# Side-chain replacements in a minibinder against ribosomal protein bS6

The target, small ribosomal subunit protein bS6 from the Microgenomates group, posed a problem of mixed chemistry. Its strands and neighbouring loops placed aliphatic and aromatic side chains among charged ones, so a binder had to cover nonpolar surface without leaving polar groups buried and unpaired. All structures and outcomes here were computed, and none was tested experimentally.

Target sequence: MRDYELTLVISPDLGSEETKTLLTKIKKIVEEPKGKVTKTNEWGRKDLAYPIAKKQVGYFVLLEINLPEDQPKEIERKLKLEEGILRFLLVKAEKPASAKVKANKGGENVSQVFK

Starting binder, 64 residues in three helices: MSERERLEIVREVLAQRIARESGIMPAEVLRLVVREARRRAGTDDRETFRRAVVEVVEEARRRQ

This is the structural model for those sequences.
């Protein structure tokens, strides 16, 4: 089991009830493989820094979740099927043990991580 | 502004930019973006920092 943060950018065209239904579905997707949604942060409507599908606004939600380590790719696959989700970002939290840092040279610039 | 708040701004900007097929992002990437954006902003102002994050992310994508 490992902690992840799932940021969702939800279409502004969904009404309040449709958004609620979509969030319930996403939580079930997380819970199906025995995951947990530990916190839900609805950041609300925010102007987009970049237009997405010609939208200028998105509804942002951050989920703090706990998943078996072999499940995040399956979660991503299921999220890709949801048309109401414009974008999502899944971030893997580092393990509490500090000894297994990947051997990236310090000072690597950001462009090298966006392959 | 706190480090937590900086990381939230980075998530906000990256989430918009990253296509659905980006895969799982290590937390280290967010910290690298924070470090570079802070260097550019030069101040602790939230709006200046957010603009710097947008610039960092845009430049990284153009260099692909």
């Amino acid at each position: 089991m490992r902690d992840y943060e799932l940021t969702l950018v939800i279409s502004p065209d969904l009404g309040s009830e449709e958004t609620k239904t979509l969030l319930t579905k996403i939580k079930k997707i997380v819970e199906e493989p025995k995951g947990k949604v530990t916190k839900t942060n609805e950041w609300g409507r925010k102007d987009l820094a970049y237009p997405i599908a010609k939208k200028q606004v998105g509804y942002f939600v951050l989920l703090e979740i706990n998943l078996p380590e072999d499940q995040p790719k399956e979660i991503e696959r299921k999220l890709k099927l949801e048309e109401g989700i414009l974008r999502f970002l899944l971030v893997k939290a580092e393990k509490p043990a500090s000894a297994k840092v990947k051997a990236n040279k310090g000072g690597e610039n950001v462009s090298q991580v966006f392959k | 502004m706190s480090e937590r708040e900086r990381l939230e701004i980075v998530r906000e900007v990256l989430a918009q930019r990253i296509a659905r097929e980006s895969g799982i992002m290590p937390a280290e990437v967010l910290r690298l973006v924070v470090r570079e954006a802070r260097r550019r902003a030069g101040t602790d102002d939230r709006e200046t920092f957010r603009r710097a994050v947008v610039e960092v992310v845009e430049e990284a994508r153009r260099r692909q």

Each step altered the template, meaning the best design up to that point, and was compared with it. All replacements were in the binder.

## Helices 1 and 2 at the target's strands and loops

The first step was p.Glu12Leu, in helix 1, where the glutamate had packed against target Phe60. The variant was predicted to be far worse than the template. It could not be placed on the target with confidence, and the original contact did not explain so large a decline.

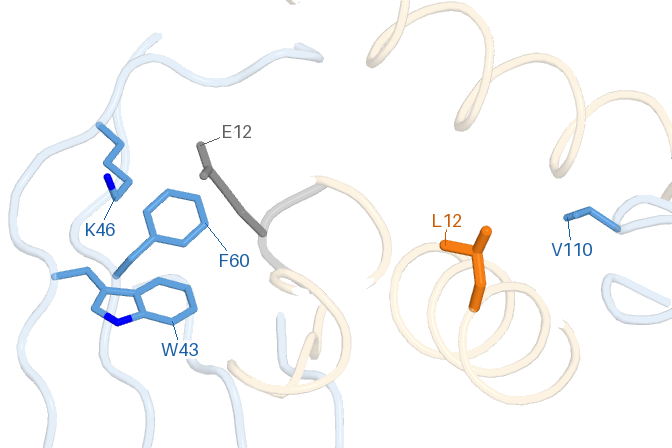
p.Glu12Leu laid onto the earlier pose near target Trp43, Lys46 and Phe60, with the old side chain gray, the new one orange and target residues blue. Dashes in these pictures mark polar contacts in a single prediction; the description keeps to bonds found in a majority of the models.

Next came p.Gln16Glu, also in helix 1. The glutamine had lain against target Leu48, Ala49, Tyr50, Ile52 and Phe60, hydrogen bonding to the backbone of Ala49 and Tyr50. With this replacement, predicted binding was reduced. No reliable pose emerged, perhaps because a carboxylate cannot donate hydrogen bonds as an amide does and is costly to bury.

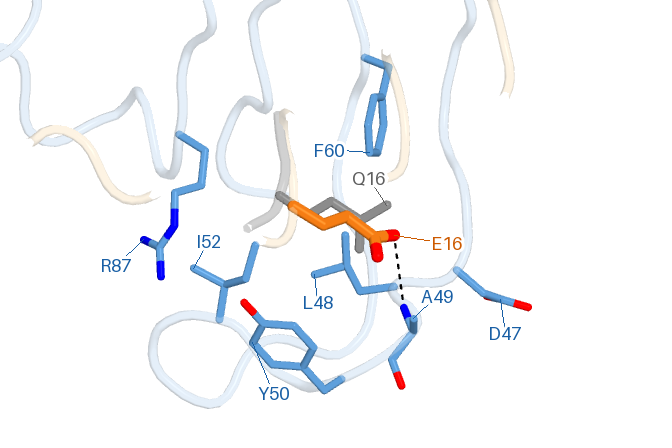
p.Gln16Glu with target Leu48, Ala49, Tyr50, Ile52 and Phe60.

In helix 2, p.Glu28Ser replaced a residue that had only grazed target Glu94 and Asn104. The binder bearing it outperformed the template in the prediction and became the new template. Ser28 hydrogen bonded to target Glu108, while binder Ile18 and Met25 reached target Val113. A neutral hydroxyl probably suited these acidic surroundings better than another negative charge.

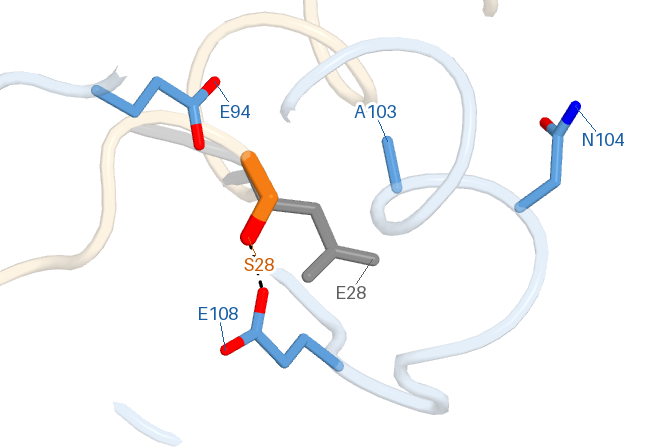
p.Glu28Ser with target Glu94, Asn104 and Glu108.

The replacement p.Arg11Asn altered a helix 1 residue that had formed a salt bridge with target Glu5. It amounted to a large loss for predicted binding. The pose became uncertain, presumably because asparagine lacked both the charge and the reach to pair with that strand glutamate.

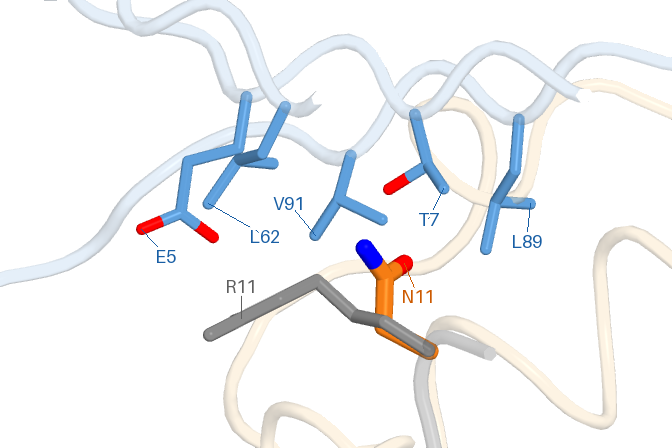
p.Arg11Asn laid onto the earlier pose near target Glu5, Thr7 and Leu62.

The following step combined p.Leu14His, p.Ala15Asn and p.Arg31Glu. In helix 1, Leu14 had brushed target Leu89 and Ala15 had rested on Thr7; in helix 2, Arg31 had paired with target Glu94. With these in place, the binder was expected to bind far worse, and it had no dependable pose. Polar groups against the strands or an acid facing Glu94 could have been responsible, but their effects were not separated.

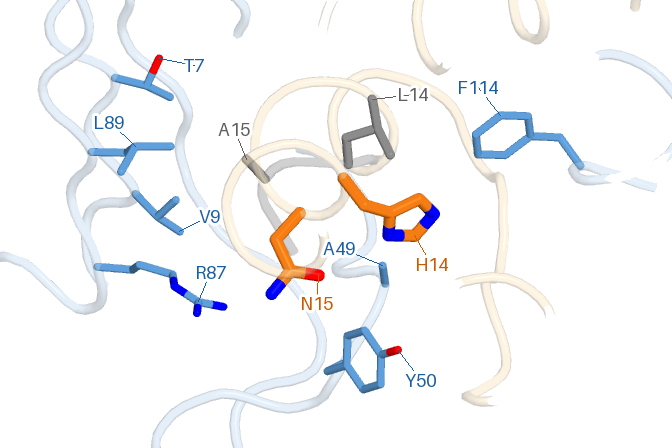
p.Ala15Asn and p.Leu14His with target Thr7, Val9 and Leu89.

Another step joined p.Gln16Leu, p.Ile24Ala and p.Val29Gln. Gln16 had bonded to the backbone of target Ala49 and Tyr50, loop residue Ile24 had packed on target Tyr4, Pro72, Leu90 and Lys92, and Val29 in helix 2 had skimmed the target around Val110. Predicted affinity was severely compromised, and no position on the target was convincing. Leucine could not supply the amide's hydrogen bonds and alanine offered less packing surface, though neither was individually shown to be the cause.

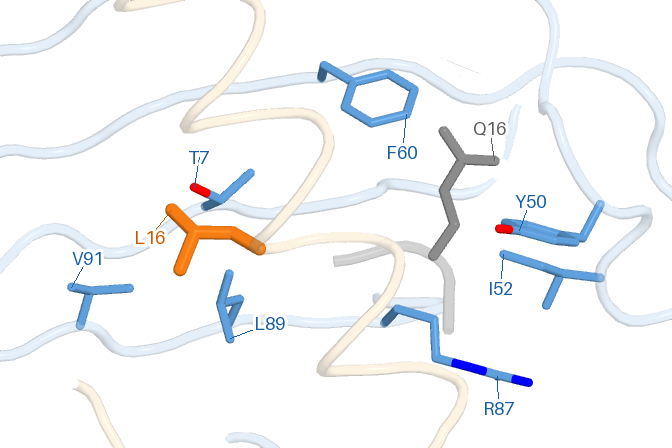
p.Gln16Leu laid onto the earlier pose near target Tyr50, Ile52 and Phe60.

The replacements p.Arg17Met, p.Leu30Tyr and p.Val54Glu spanned all three helices. Arg17 had touched target Tyr50 and Phe114, Leu30 had touched Val91, and Val54 had packed and hydrogen bonded with Tyr50. The variant was computed to be worse than the template. Met17 lay on target Ala49 and Tyr50 and Tyr30 kept Val91, but Glu54 made no lasting contact and binder Gln16 lost its hold on Tyr50. Weakened support around that tyrosine was a plausible cause.

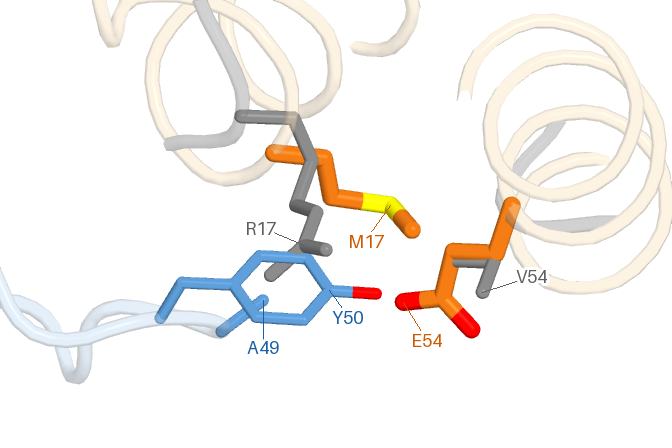
p.Arg17Met and p.Val54Glu near target Ala49 and Tyr50, with the old binder laid onto the new pose.

## Helix 1 at Thr7 and Phe60 of the target

The replacement p.Ala15Gly removed the methyl group that had rested on target Thr7. Binding was predicted to be greatly reduced. The model found no trustworthy pose; glycine probably left a gap against the strand and may have loosened the helix.

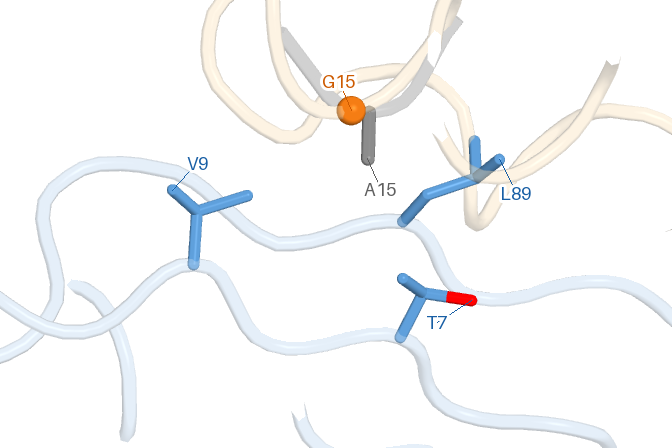
p.Ala15Gly laid onto the earlier pose near target Thr7, Val9 and Leu89.

With p.Gln16Phe, an aromatic ring replaced the amide that had sat among target Leu48, Tyr50 and Phe60 and bonded to the loop backbone. This binder fell far short of the template in the prediction and lacked a credible pose. Glutamate, leucine and phenylalanine all lacked a side-chain hydrogen bond donor, suggesting that the site needed one.

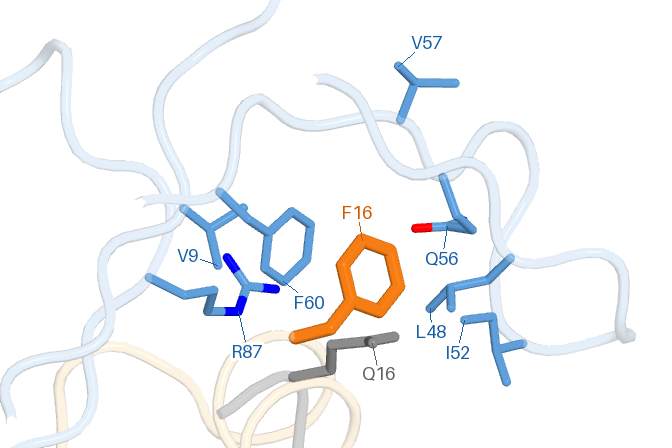
p.Gln16Phe with target Leu48, Ile52, Phe60 and Arg87.

The next step combined p.Glu8Arg, p.Ala15Val and p.Ala19Gly. Glu8 had packed on target Trp43 and Ala15 on Thr7, while Ala19, in the loop after helix 1, had made no persistent contact. The set was a gain for predicted binding and was carried forward. Val15 touched target Thr7, Val9, Phe60, Arg87, Phe88 and Leu89. Arg8 kept Trp43 despite approaching the like-charged Lys46, and Gly19 grazed Arg87 and Phe88. Binder Glu12 gained a salt bridge to target Lys46, and binder Arg20 a backbone hydrogen bond to Phe88. Fuller packing by valine was a likely contributor, although it was not tested alone.

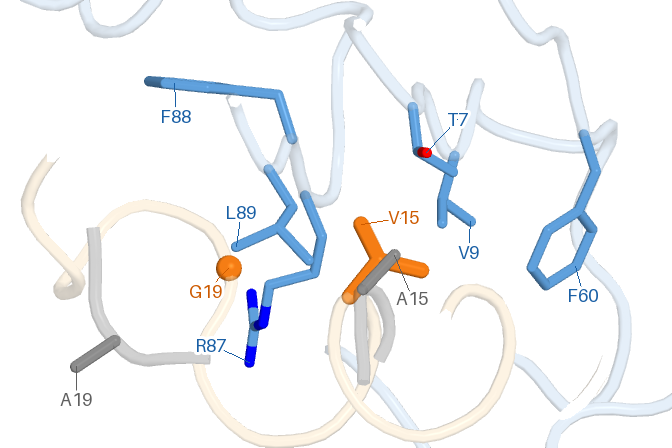
p.Ala15Val and p.Ala19Gly with target Thr7, Val9, Phe60, Arg87, Phe88 and Leu89.

## Helix 2 at the target's C-terminal region

The replacement p.Arg31Phe removed the salt bridge to target Glu94. The binder was expected to bind about equally well, and the template was retained. Phe31 lay against target Pro96, Ala99 and Lys100, so new packing may have offset the missing ion pair.

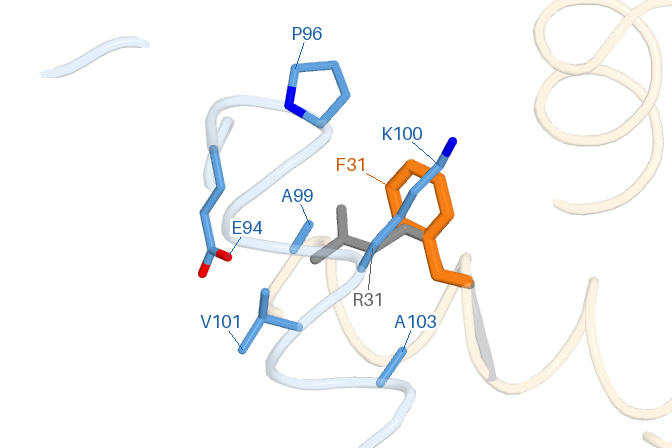
p.Arg31Phe with target Glu94, Pro96, Ala99 and Lys100.

Further along helix 2, p.Glu36Asp shortened a residue with no regular target contact. Predicted affinity was essentially unaltered, and the replacement was not kept. Asp36 only brushed target Val110, consistent with a conservative change at the periphery.

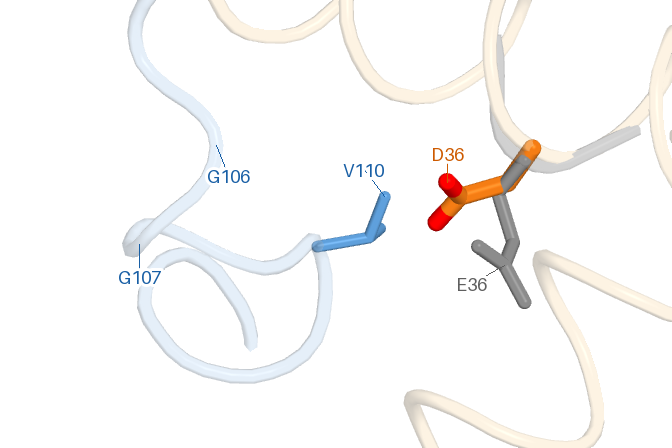
p.Glu36Asp with target Gly106, Gly107 and Val110.

## Helix 1, the adjoining loop and helix 3

One step combined p.Leu14Asn, p.Val15Ile and p.Ile18Leu. Leu14 had grazed target Leu89, Val15 had covered the strands around Thr7 and Phe88, and Ile18 had packed on Val113 and Phe114. The variant was modelled as worse than the template. Asn14 remained marginal, Ile15 gained target Leu8 but lost Phe60, and Leu18 made no sustained contact. Binder Arg20 also lost its backbone bond to target Phe88. Side-chain shape apparently mattered, although no single replacement could be blamed.

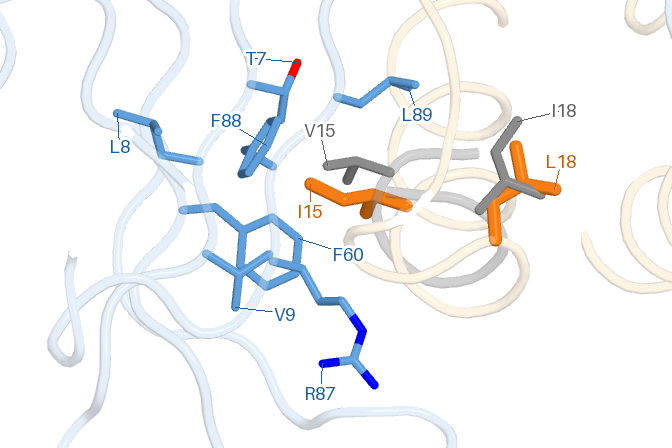
p.Val15Ile and p.Ile18Leu with target Thr7, Leu8, Val9, Phe60 and Phe88.

Next were p.Glu12Met, p.Arg20Lys and p.Arg50Glu. Glu12 had packed on target Trp43 and Phe60 and paired with Lys46. Loop residue Arg20 had bonded to the backbone of target Lys80, Glu82, Ile85, Leu86 and Phe88, and Arg50 in helix 3 had skimmed Asp47 and Ala49. Predicted binding was about maintained, and the template stayed. Met12 preserved the packing without the salt bridge, Lys20 touched target Lys80 and bonded to Ile85, and Glu50 had no steady partner. Given the earlier leucine result, position 12 may have needed an unbranched side chain more than a charge, though the templates differed.

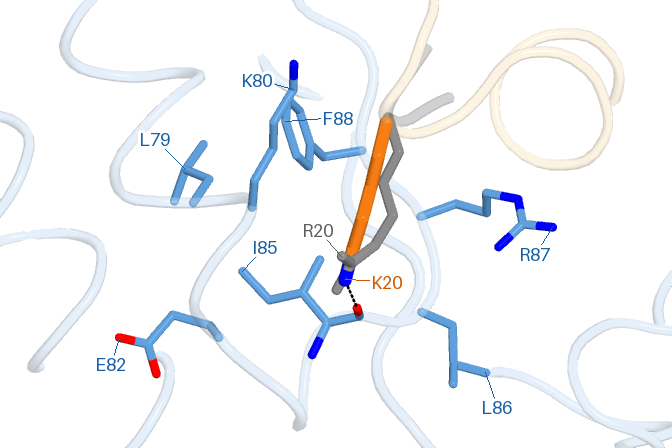
p.Arg20Lys with target Lys80, Glu82, Ile85, Leu86 and Phe88.

The replacement p.Arg50Lys revisited the residue at the fringe of target Asp47 and Ala49. This binder performed like the template in the prediction and was not adopted. Lys50 held no lasting contact, suggesting that the position contributed little.

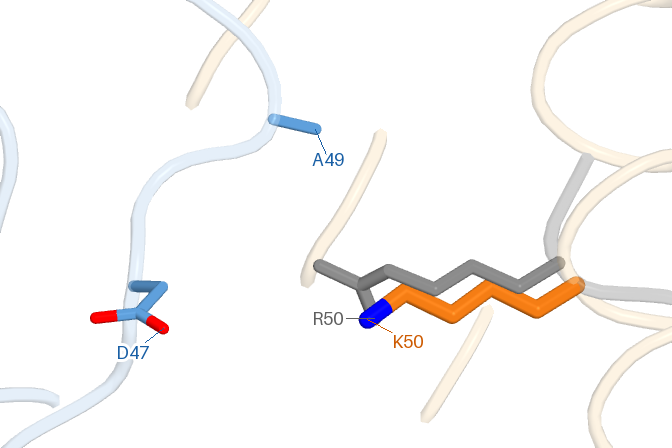
p.Arg50Lys with target Asp47 and Ala49.

The pair p.Arg20Asn and p.Leu32Ala altered the arginine that had bonded to the target backbone between Lys80 and Phe88, and a helix 2 leucine that had touched target Asn109. Together they were a gain for predicted binding and entered the template. Asn20 packed on target Arg87 and Phe88 and bonded to the Phe88 backbone through both its side chain and main chain, while Ala32 kept Asn109. The short amide may have fitted the strand edge better, but its share was not isolated.

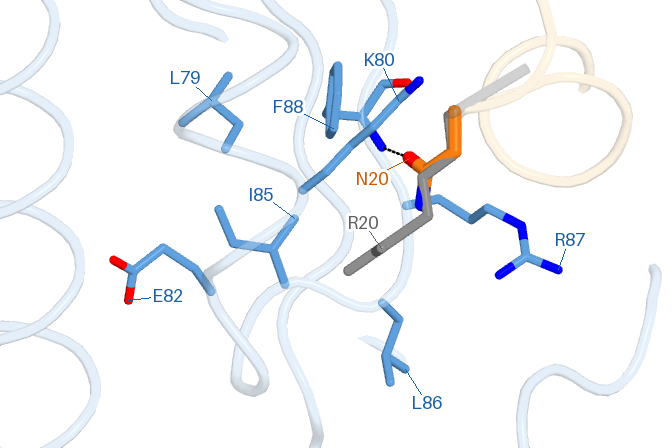
p.Arg20Asn with target Leu86, Arg87 and Phe88.

The replacement p.Ile18Phe enlarged a helix 1 residue that had packed on target Phe114. With it in place, the binder was expected to bind better, and it was kept. Phe18 retained that contact, and binder Leu14 and Val29 also reached Phe114, although Ser28 lost its bond to target Glu108. The ring probably helped form a fuller nonpolar cluster.

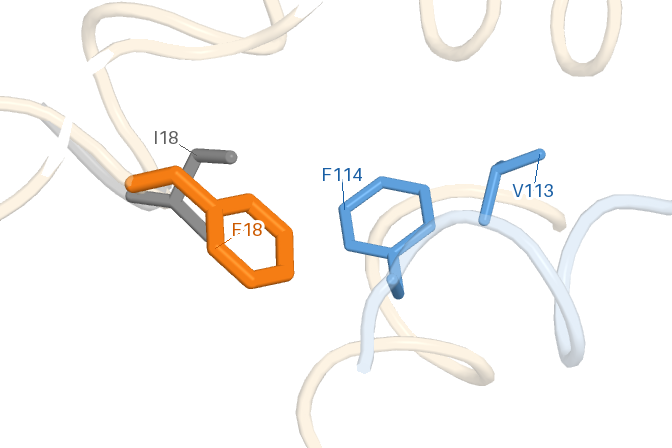
p.Ile18Phe with target Val113 and Phe114.

## The resulting interface

The best design carried p.Glu8Arg, p.Ala15Val, p.Ile18Phe, p.Ala19Gly, p.Arg20Asn, p.Glu28Ser and p.Leu32Ala. It was predicted to be far better than the starting binder, with a confidently modelled interface.

Final sequence: MSERERLRIVREVLVQRFGNESGIMPASVLRAVVREARRRAGTDDRETFRRAVVEVVEEARRRQ

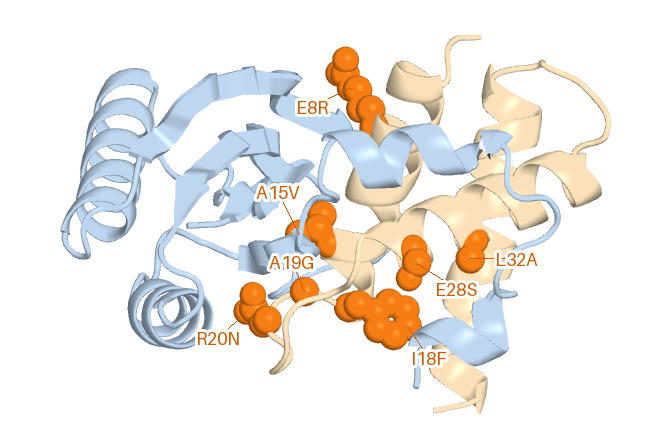
The whole final complex, with the target pale blue, the binder pale orange and side chains differing from the start as orange spheres.

The predictions favored a binder anchored by helix 1, with arginine at position 11 for target Glu5, glutamine at 16 for the Ala49 and Tyr50 backbone, and phenylalanine at 18 for Phe114. The improved combinations placed valine at binder position 15 against the strands and asparagine at 20 against the Phe88 backbone. Binder Ile24 and Met25, never varied alone, held the target strand around Leu90 and Lys92. Position 12 accepted glutamate or, in combination, methionine, and position 28 favored serine over glutamate. Positions 31, 36 and 50 tolerated some change. The predictions argued against asparagine at 11, leucine at 12, glycine at 15, and acidic or nonpolar side chains at 16.